The binder covers a mixed surface on its target, the 4Fe-4S region of a nitrite and sulphite reductase from Bacillota. This surface lies mostly in the C-terminal part of the sequence shown, where strand, loop and helix residues place hydrophobic side chains among lysines, an arginine and asparagines.

Target sequence: MFKHLSPTPKTFIGYTISCTGKEFCNLAIVETKKKAKQVIEYLDSKIKLDTPIRIHFTGCPNSCGQKHIADISLQGALIKTDTSCDEAFTIWLGGTLNNTGKFAENLNLRVKSDSVHLVIEKIVLFFKNNKLENEVFNEFVSRIGIDEIKKNI

Starting nanobody (VHH): QVQLVESGGGLVQPGGSLRLSCAASGFTDKLLSMGWYRQAPGKQRELVARFREYIEPEYADSVKGRFTISGDNAKNTVYLQMNSLKPEDTAVYYCNADFTDPRRPPGGDTYWGQGTQVTVSS

Predicted complex (target, then binder):
């Protein structure tokens, strides 16, 4: 029975962050639970890494402290197009879970929700192809810099 | 070899409009983004606007609401519609293109056009 399982360690670890209370729920403007599953499954199917990447999904544009501690944080936003107002995310990179004091940095980009997996893939591949031996994602962001990462997506 | 061909610059009165275009050719990799930078005499080159597929366009604060960047992916062309032009917008405008396949190492190829002069003068 165990031969039919593929116990590959998860590389991409997704968390959906929910605000408590009705006020925070009313501010959520982007669906995140199904989106998180879709993004993580997409990345797992495309990319193998020797280090894990934590990805947090928050459905509203208000700043919550949780976005600052993830490798990649997606914060709900909207994009006004010529004909519509589309669900989107802003992207924050290079946070850490431990108490080193490193917070995620804002890319200052808004990405359509239905395409965000493609942009995250670009970021992760850039990391994979350019990381130093044993370098983790937040160290890479600090070393390379947000502007250089932005140039390559 | 990658080529960026700019057009649309010129002399215009304050309050006027110009439309710049830039077409990219000679590439086999995926065009990631195109943008416009400008350089006034004695100043550093600065970003004016940048277009990326799937991503909201970026603008310098000084041009927001007046300039609009758009792209035609089928023609590998980017346009900059410049409205309500001011003397401060006088500069050489450079097209820029970034080519990256997410599966390639960095050394990411950034290419520049030769520039087109925009002069806003009474």
């Amino acid at each position: 029975m165990f031969k039919h399982l593929s116990p590959t360690p998860k590389t991409f670890i997704g968390y959906t962050i929910s605000c408590t209370g009705k006020e925070f729920c009313n501010l959520a403007i982007v669906e995140t639970k199904k989106k998180a599953k879709q993004v993580i499954e997409y990345l797992d199917s495309k990319i193998k890494l020797d280090t894990p990447i934590r990805i947090h999904f928050t459905g509203c544009p208000n700043s919550c402290g949780q976005k600052h501690i993830a490798d990649i944080s997606l914060q709900g936003a909207l994009i006004k197009t010529d004909t519509s107002c589309d669900e989107a995310f802003t992207i924050w990179l290079g946070g850490t879970l431990n108490n080193t004091g490193k917070f995620a940095e804002n890319l200052n980009l808004r990405v359509k929700s239905d395409s965000v997996h493609l942009v995250i893939e670009k970021i992760v591949l850039f990391f994979k192809n350019n990381k130093l031996e044993n370098e983790v994602f937040n160290e890479f962001v600090s070393r390379i810099g947000i502007d250089e990462i932005k140039k390559n997506i | 070899q990658v080529q960026l061909v700019e057009s649309g610059g010129g002399l215009v009165q304050p309050g006027g409009s110009l439309r710049l275009s830039c077409a990219a050719s000679g590439f086999t990799d995926k065009l990631l983004s195109m943008g416009w930078y400008r350089q006034a005499p004695g100043k550093q080159r600065e970003l004016v606007a940048r277009f990326r597929e799937y991503i909201e366009p970026e603008y310098a604060d000084s041009v927001k609401g007046r300039f609009t960047i758009s792209g035609d992916n089928a023609k590998n062309t980017v346009y900059l519609q410049m409205n309500s032009l001011k003397p401060e917008d006088t500069a050489v405008y450079y097209c820029n293109a970034d080519f990256t396949d997410p599966r390639r190492p960095p050394g990411g190829d950034t290419y520049w056009g030769q520039g087109t002069q925009v002069t806003v003068s009474s």

Structures and binding effects alike are computed by a model, not measured. Numbering is sequential along each chain and follows no antibody scheme.

At the start, the binder's CDR2 lies along the target's L109 to K112 loop, with backbone hydrogen bonds from binder Y54 and E56. CDR1 sits near target K122 and N152, and CDR3 reaches the helix running from target K122 to N130.

## Variant 1: G108A

The CDR3 replacement G108A is predicted to be helpful. The glycine has no lasting contact, whereas the alanine rests against target K151 and makes a backbone hydrogen bond to target N152. Binder D98 also meets K151, while binder P102 lets go of target K122, L125 and N129. The added methyl group may settle the loop toward the target's C-terminus. This variant becomes the current lead.

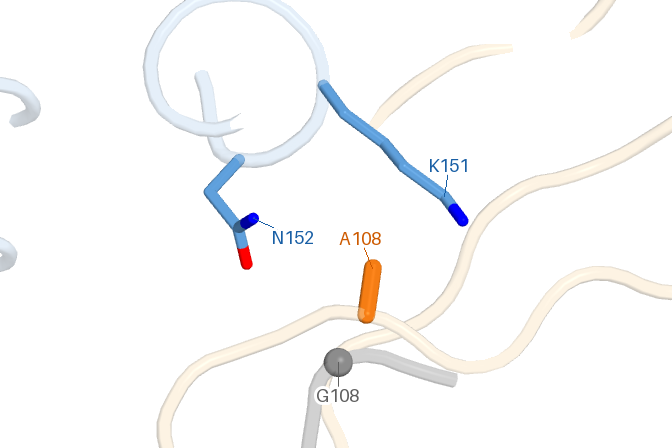
G108A beside target K151 and N152, with the old side chain in gray, the new one in orange and target residues in blue. Throughout, dashed lines are the polar contacts of just the one model drawn; only those that persist from model to model count as bonds in the text.

## Variant 2: Y54D/D98Q

Y54D/D98Q is predicted to be very harmful. In the current lead, Y54 in CDR2 lies against target S115, L118 and K122, and D98 in CDR3 against target K151. The variant cannot be placed reliably, so its contacts are unknown. A short, charged aspartate plausibly suits the surface around L118 poorly, but the two replacements cannot be separated here.

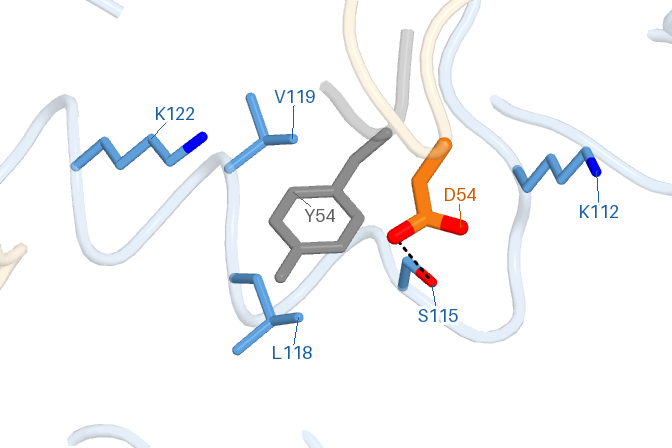
Y54D with target K112, S115, L118, V119 and K122.

## Variant 3: L32Q/D98Y

Together, L32Q/D98Y are predicted to be helpful, and both enter the current lead. In CDR1, Q32 touches target N152 as the leucine does, and Y98 takes over the aspartate's contact with target K151. Binder T110 loses a hydrogen bond to that lysine. Glutamine may better match a polar neighbor, and an aromatic ring can lie along a lysine's aliphatic stem, but the contacts do not show which change matters.

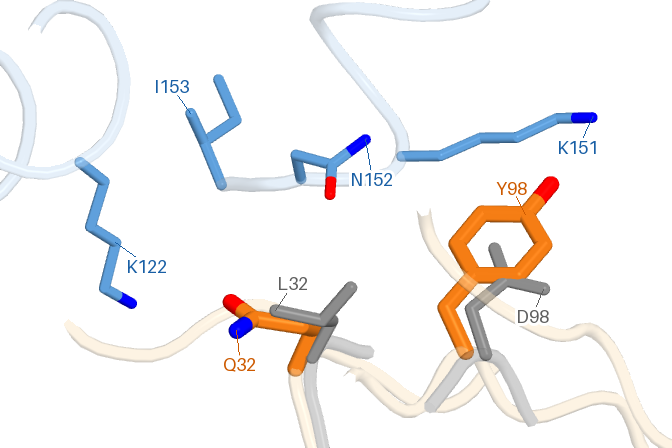
L32Q/D98Y near target K122, K151, N152 and I153.

## Variant 4: E58F/P106S

The prediction for E58F/P106S is harmful. E58 in CDR2 touches target L109 and forms a salt bridge with target K150, and phenylalanine keeps neither contact. In CDR3, P106 rests on target N130, whereas serine only grazes it and target F126. Binder R52 also loses its hydrogen bond to the K150 backbone and its contact with target I153. Either replacement could be responsible, and neither is kept.

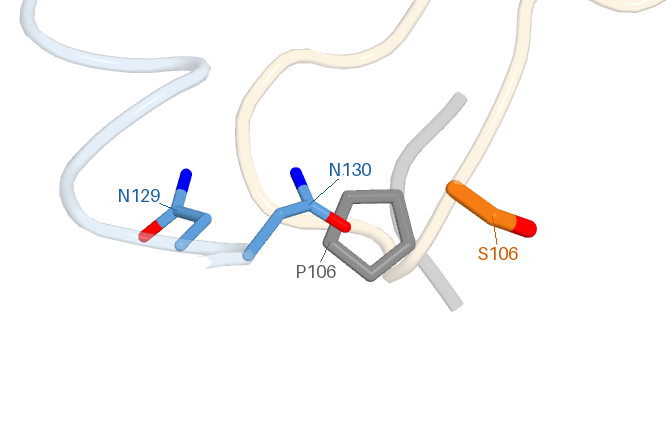
P106S next to target N129 and N130.

## Variant 5: Y54L

On its own, Y54L is predicted to be strongly harmful. Leucine still meets target S115 and L118 and adds V119, but the backbone hydrogen bond with target K112 disappears. Hydrophobic contact alone seems insufficient here, and the tyrosine may help hold the CDR2 backbone against the target loop.

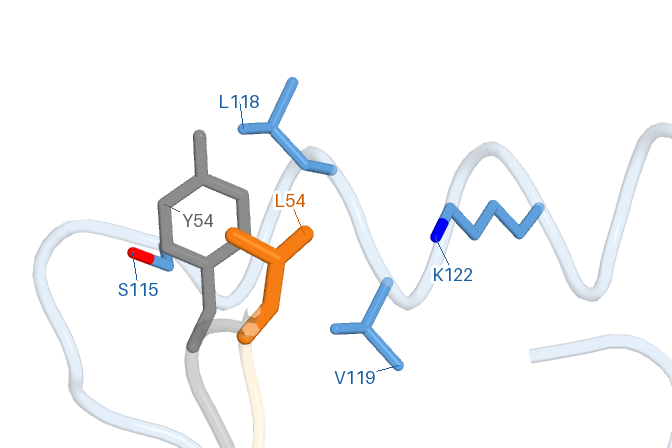
Y54L among target S115, L118, V119 and K122.

## Variant 6: K30Y

K30Y, in CDR1, is predicted to be very harmful. The binder's lysine sits close to the like charge of target K122, while tyrosine lies against K122 and hydrogen bonds to it. That apparently favorable exchange does not explain the result. Elsewhere, binder R52 and E58 lose touch with target I153 and L109 respectively, which may signal a shift in CDR2.

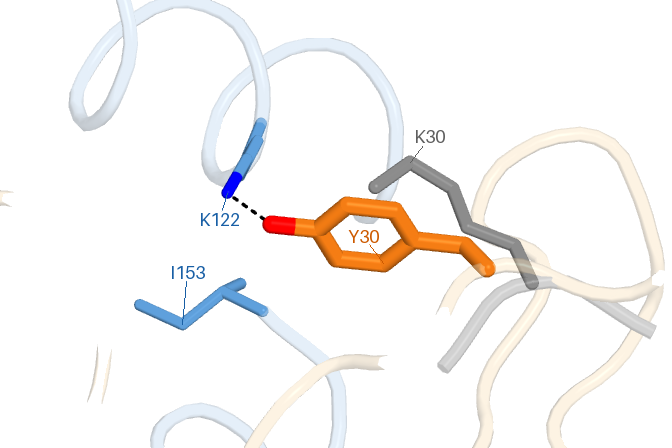
K30Y with target K122 and I153.

## Variant 7: E58Y/T100S

A strongly harmful effect is predicted for E58Y/T100S. Tyrosine gives up the glutamate's contacts with target L109 and K150, and serine in CDR3 loses the threonine's faint touch on target N152. As with E58F/P106S, binder R52 detaches from the K150 backbone and from target I153. The repetition suggests that a ring at position 58 disturbs R52, although neither aromatic replacement is tested alone.

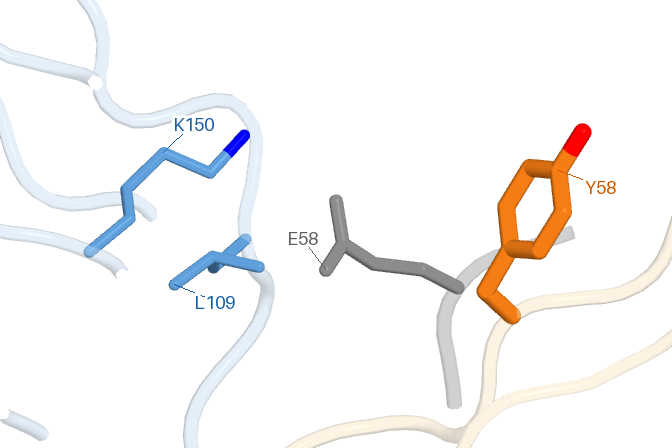
E58Y beside target L109 and K150.

## Variant 8: Y98N

Y98N is predicted to be highly harmful. The tyrosine lies against target K151, but asparagine finds no stable partner. Binder Q32 gains hydrogen bonds to the backbone of target N152 and I153, which evidently do not compensate, and binder R52 loses I153. This isolates position 98 and suggests that the ring's reach and broad face matter.

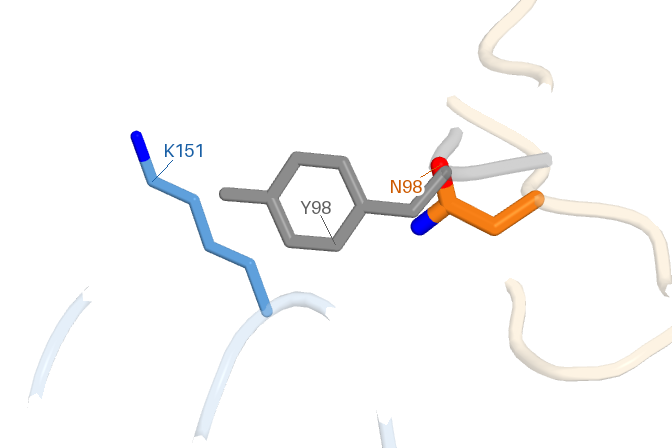
Y98N next to target K151.

## Variant 9: I55L

For I55L, the predicted effect is very harmful. This CDR2 isoleucine nestles among target L109, V111, V119 and I153, and with leucine the model finds no dependable arrangement of the complex. Since the two side chains are isomers, the likely issue is shape: isoleucine's beta branch may fit the hydrophobic patch or favor an extended backbone.

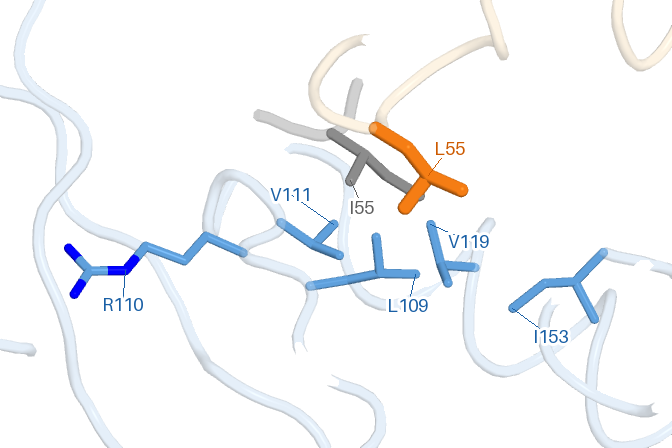
I55L among target L109, R110, V111, V119 and I153.

## Variant 10: E58T

E58T is predicted to be harmless, with no clear gain, so the current lead keeps E58. Threonine only brushes target L109 and lacks the salt bridge to target K150, and binder P106 slips off target N130. The salt bridge therefore appears dispensable, and its loss alone is unlikely to explain the variants with aromatic residues here. Unlike them, this variant preserves binder R52's contacts.

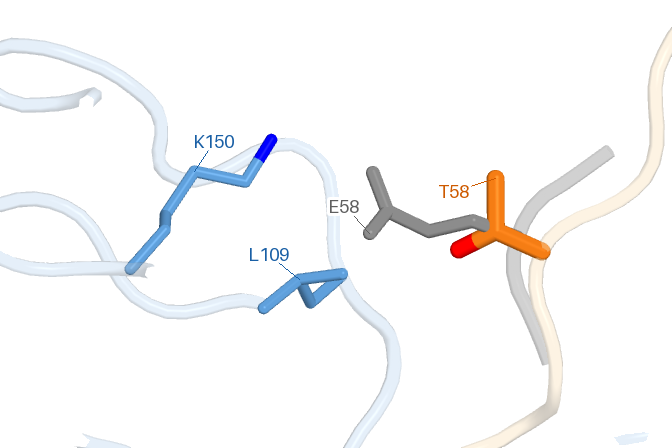
E58T with target L109 and K150.

## Variant 11: E56Y

The CDR2 replacement E56Y is predicted to be helpful. Tyrosine retains the contacts with target I79 and R110, including the backbone hydrogen bond to R110. It gives up the salt bridge to that arginine, but reaches target A88 and K112 and hydrogen bonds to target D86. Broader coverage of the strands and loop appears to outweigh the lost charge pair. Y56 joins the current lead.

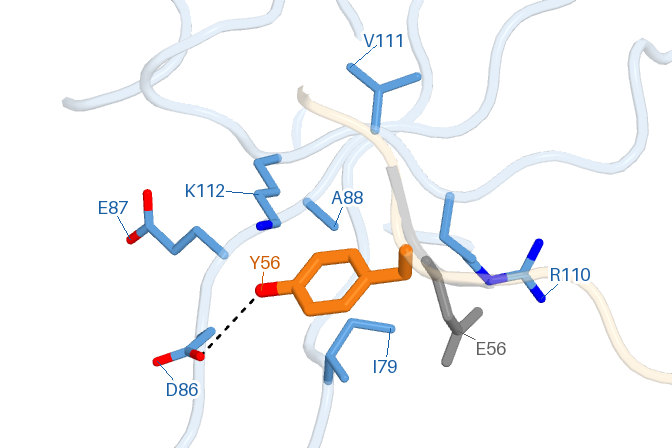
E56Y against target I79, D86, A88, R110 and K112.

## Variant 12: Y54Q/Y56R

Combining Y54Q/Y56R is predicted to be severely harmful. In the current lead, Y54 covers target S115, L118 and V119, Y56 covers the area around target I79 and A88, and both pair with the target's backbone. No trustworthy placement emerges for the variant. Losing both rings may unseat CDR2, and arginine could be repelled by target R110 and K112, but their shares are unknown.

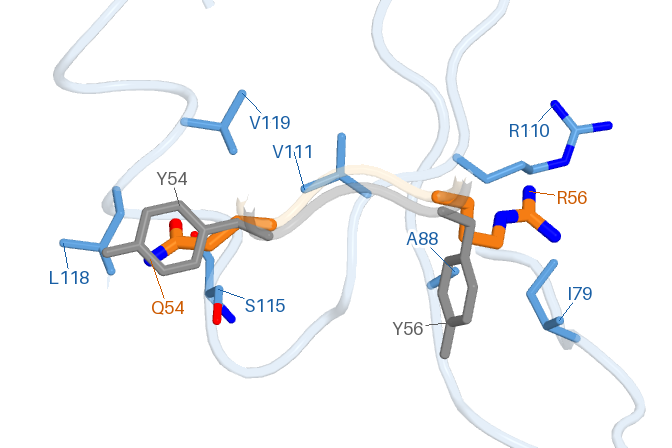
Y54Q/Y56R laid onto the earlier design's pose, with target I79, A88, R110, V111, S115, L118 and V119.

## Variant 13: Y54L/P106E

The pair Y54L/P106E is predicted to be harmful. Leucine again contacts target S115, L118 and V119 without the backbone bond to target K112. E106 trades the proline's packing against target N130 for a backbone hydrogen bond, and binder P105 bonds to N130 too. Target I153 passes from binder R52 to I55. The penalty is milder than for Y54L alone, but the lead has since changed, so P106E cannot be credited.

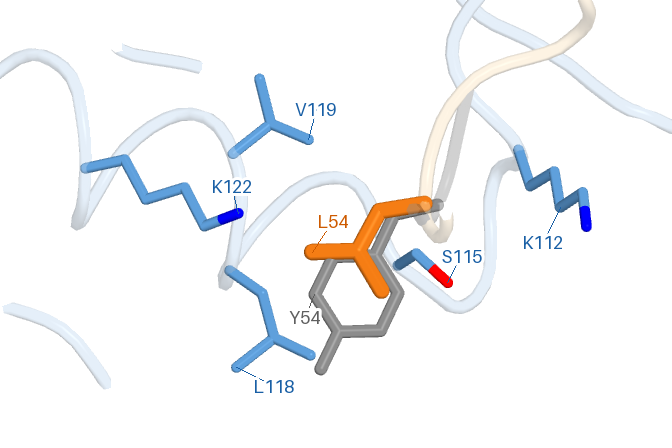
Y54L with target K112, S115, L118, V119 and K122.

## Variant 14: P106L

P106L comes out as harmless in the prediction, about level with the current lead, and is not adopted. Leucine keeps the proline's contact with target N130 and adds a backbone hydrogen bond to it, as does binder P105. Binder T100 settles against target N152. These additions bring no clear benefit, suggesting a tolerant part of the interface.

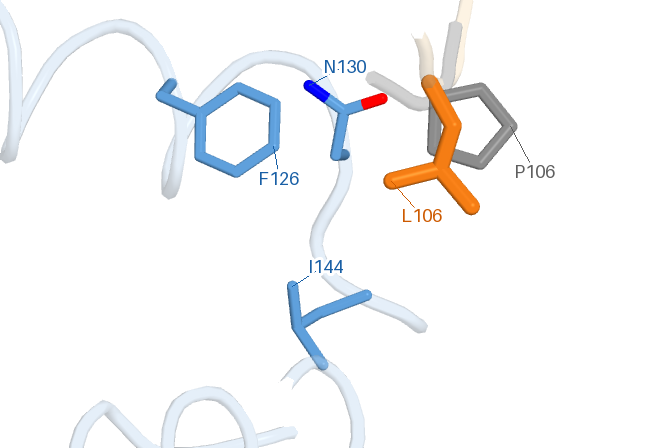
P106L near target F126, N130 and I144.

## Variant 15: Y56H

Y56H is predicted to be harmful. Histidine holds on to target I79 and R110, backbone bond included, but loses the tyrosine's contacts with target D86, A88 and K112. Binder Y54 also loses its backbone bond to K112 and its contact with target V119, although binder I55 gains target I153. The smaller ring probably cannot span the same surface, and Y56 stays.

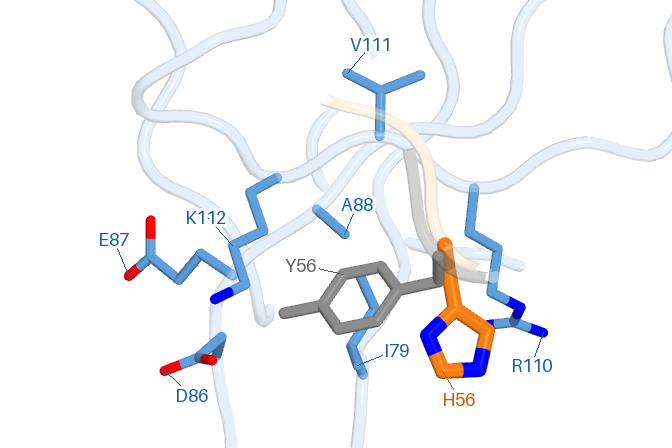
Y56H against target I79, D86, A88, R110 and K112.

## What the predictions favor

The best design carries L32Q/E56Y/D98Y/G108A. It is predicted to bind far better than the starting nanobody, and its interface is modelled with confidence.

Final sequence: QVQLVESGGGLVQPGGSLRLSCAASGFTDKLQSMGWYRQAPGKQRELVARFREYIYPEYADSVKGRFTISGDNAKNTVYLQMNSLKPEDTAVYYCNAYFTDPRRPPGADTYWGQGTQVTVSS

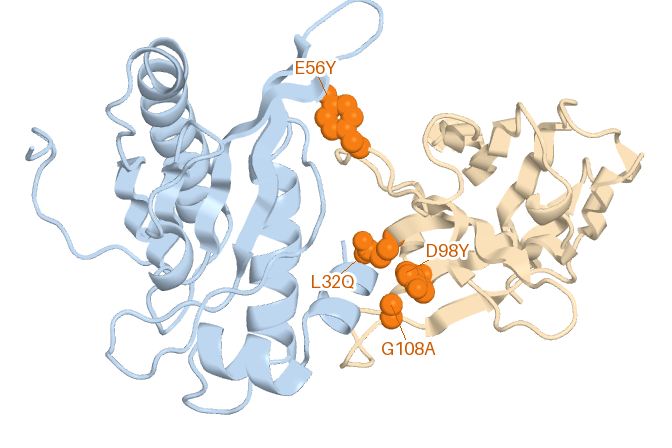
The final complex, with the target in pale blue, the binder in pale orange and side chains that differ from the start as orange spheres.

The predictions favor a CDR2 whose backbone pairs with target R110 and K112. Binder position 54 prefers tyrosine over leucine, position 55 prefers isoleucine in the hydrophobic patch, and position 56 does best with a tyrosine long enough to reach target D86. In CDR3, tyrosine at 98 and alanine at 108 are favored against target K151. Binder Q32 accompanies them, though its own contribution is untested.

Binder position 58 tolerates threonine and 106 tolerates leucine. The predictions argue against smaller side chains in place of the tyrosines at 54, 56 and 98, against leucine at 55 or tyrosine at 30 and, less certainly, against aromatic residues at 58. Overall, they favor close shape fit and intact backbone pairing over keeping the starting salt bridges.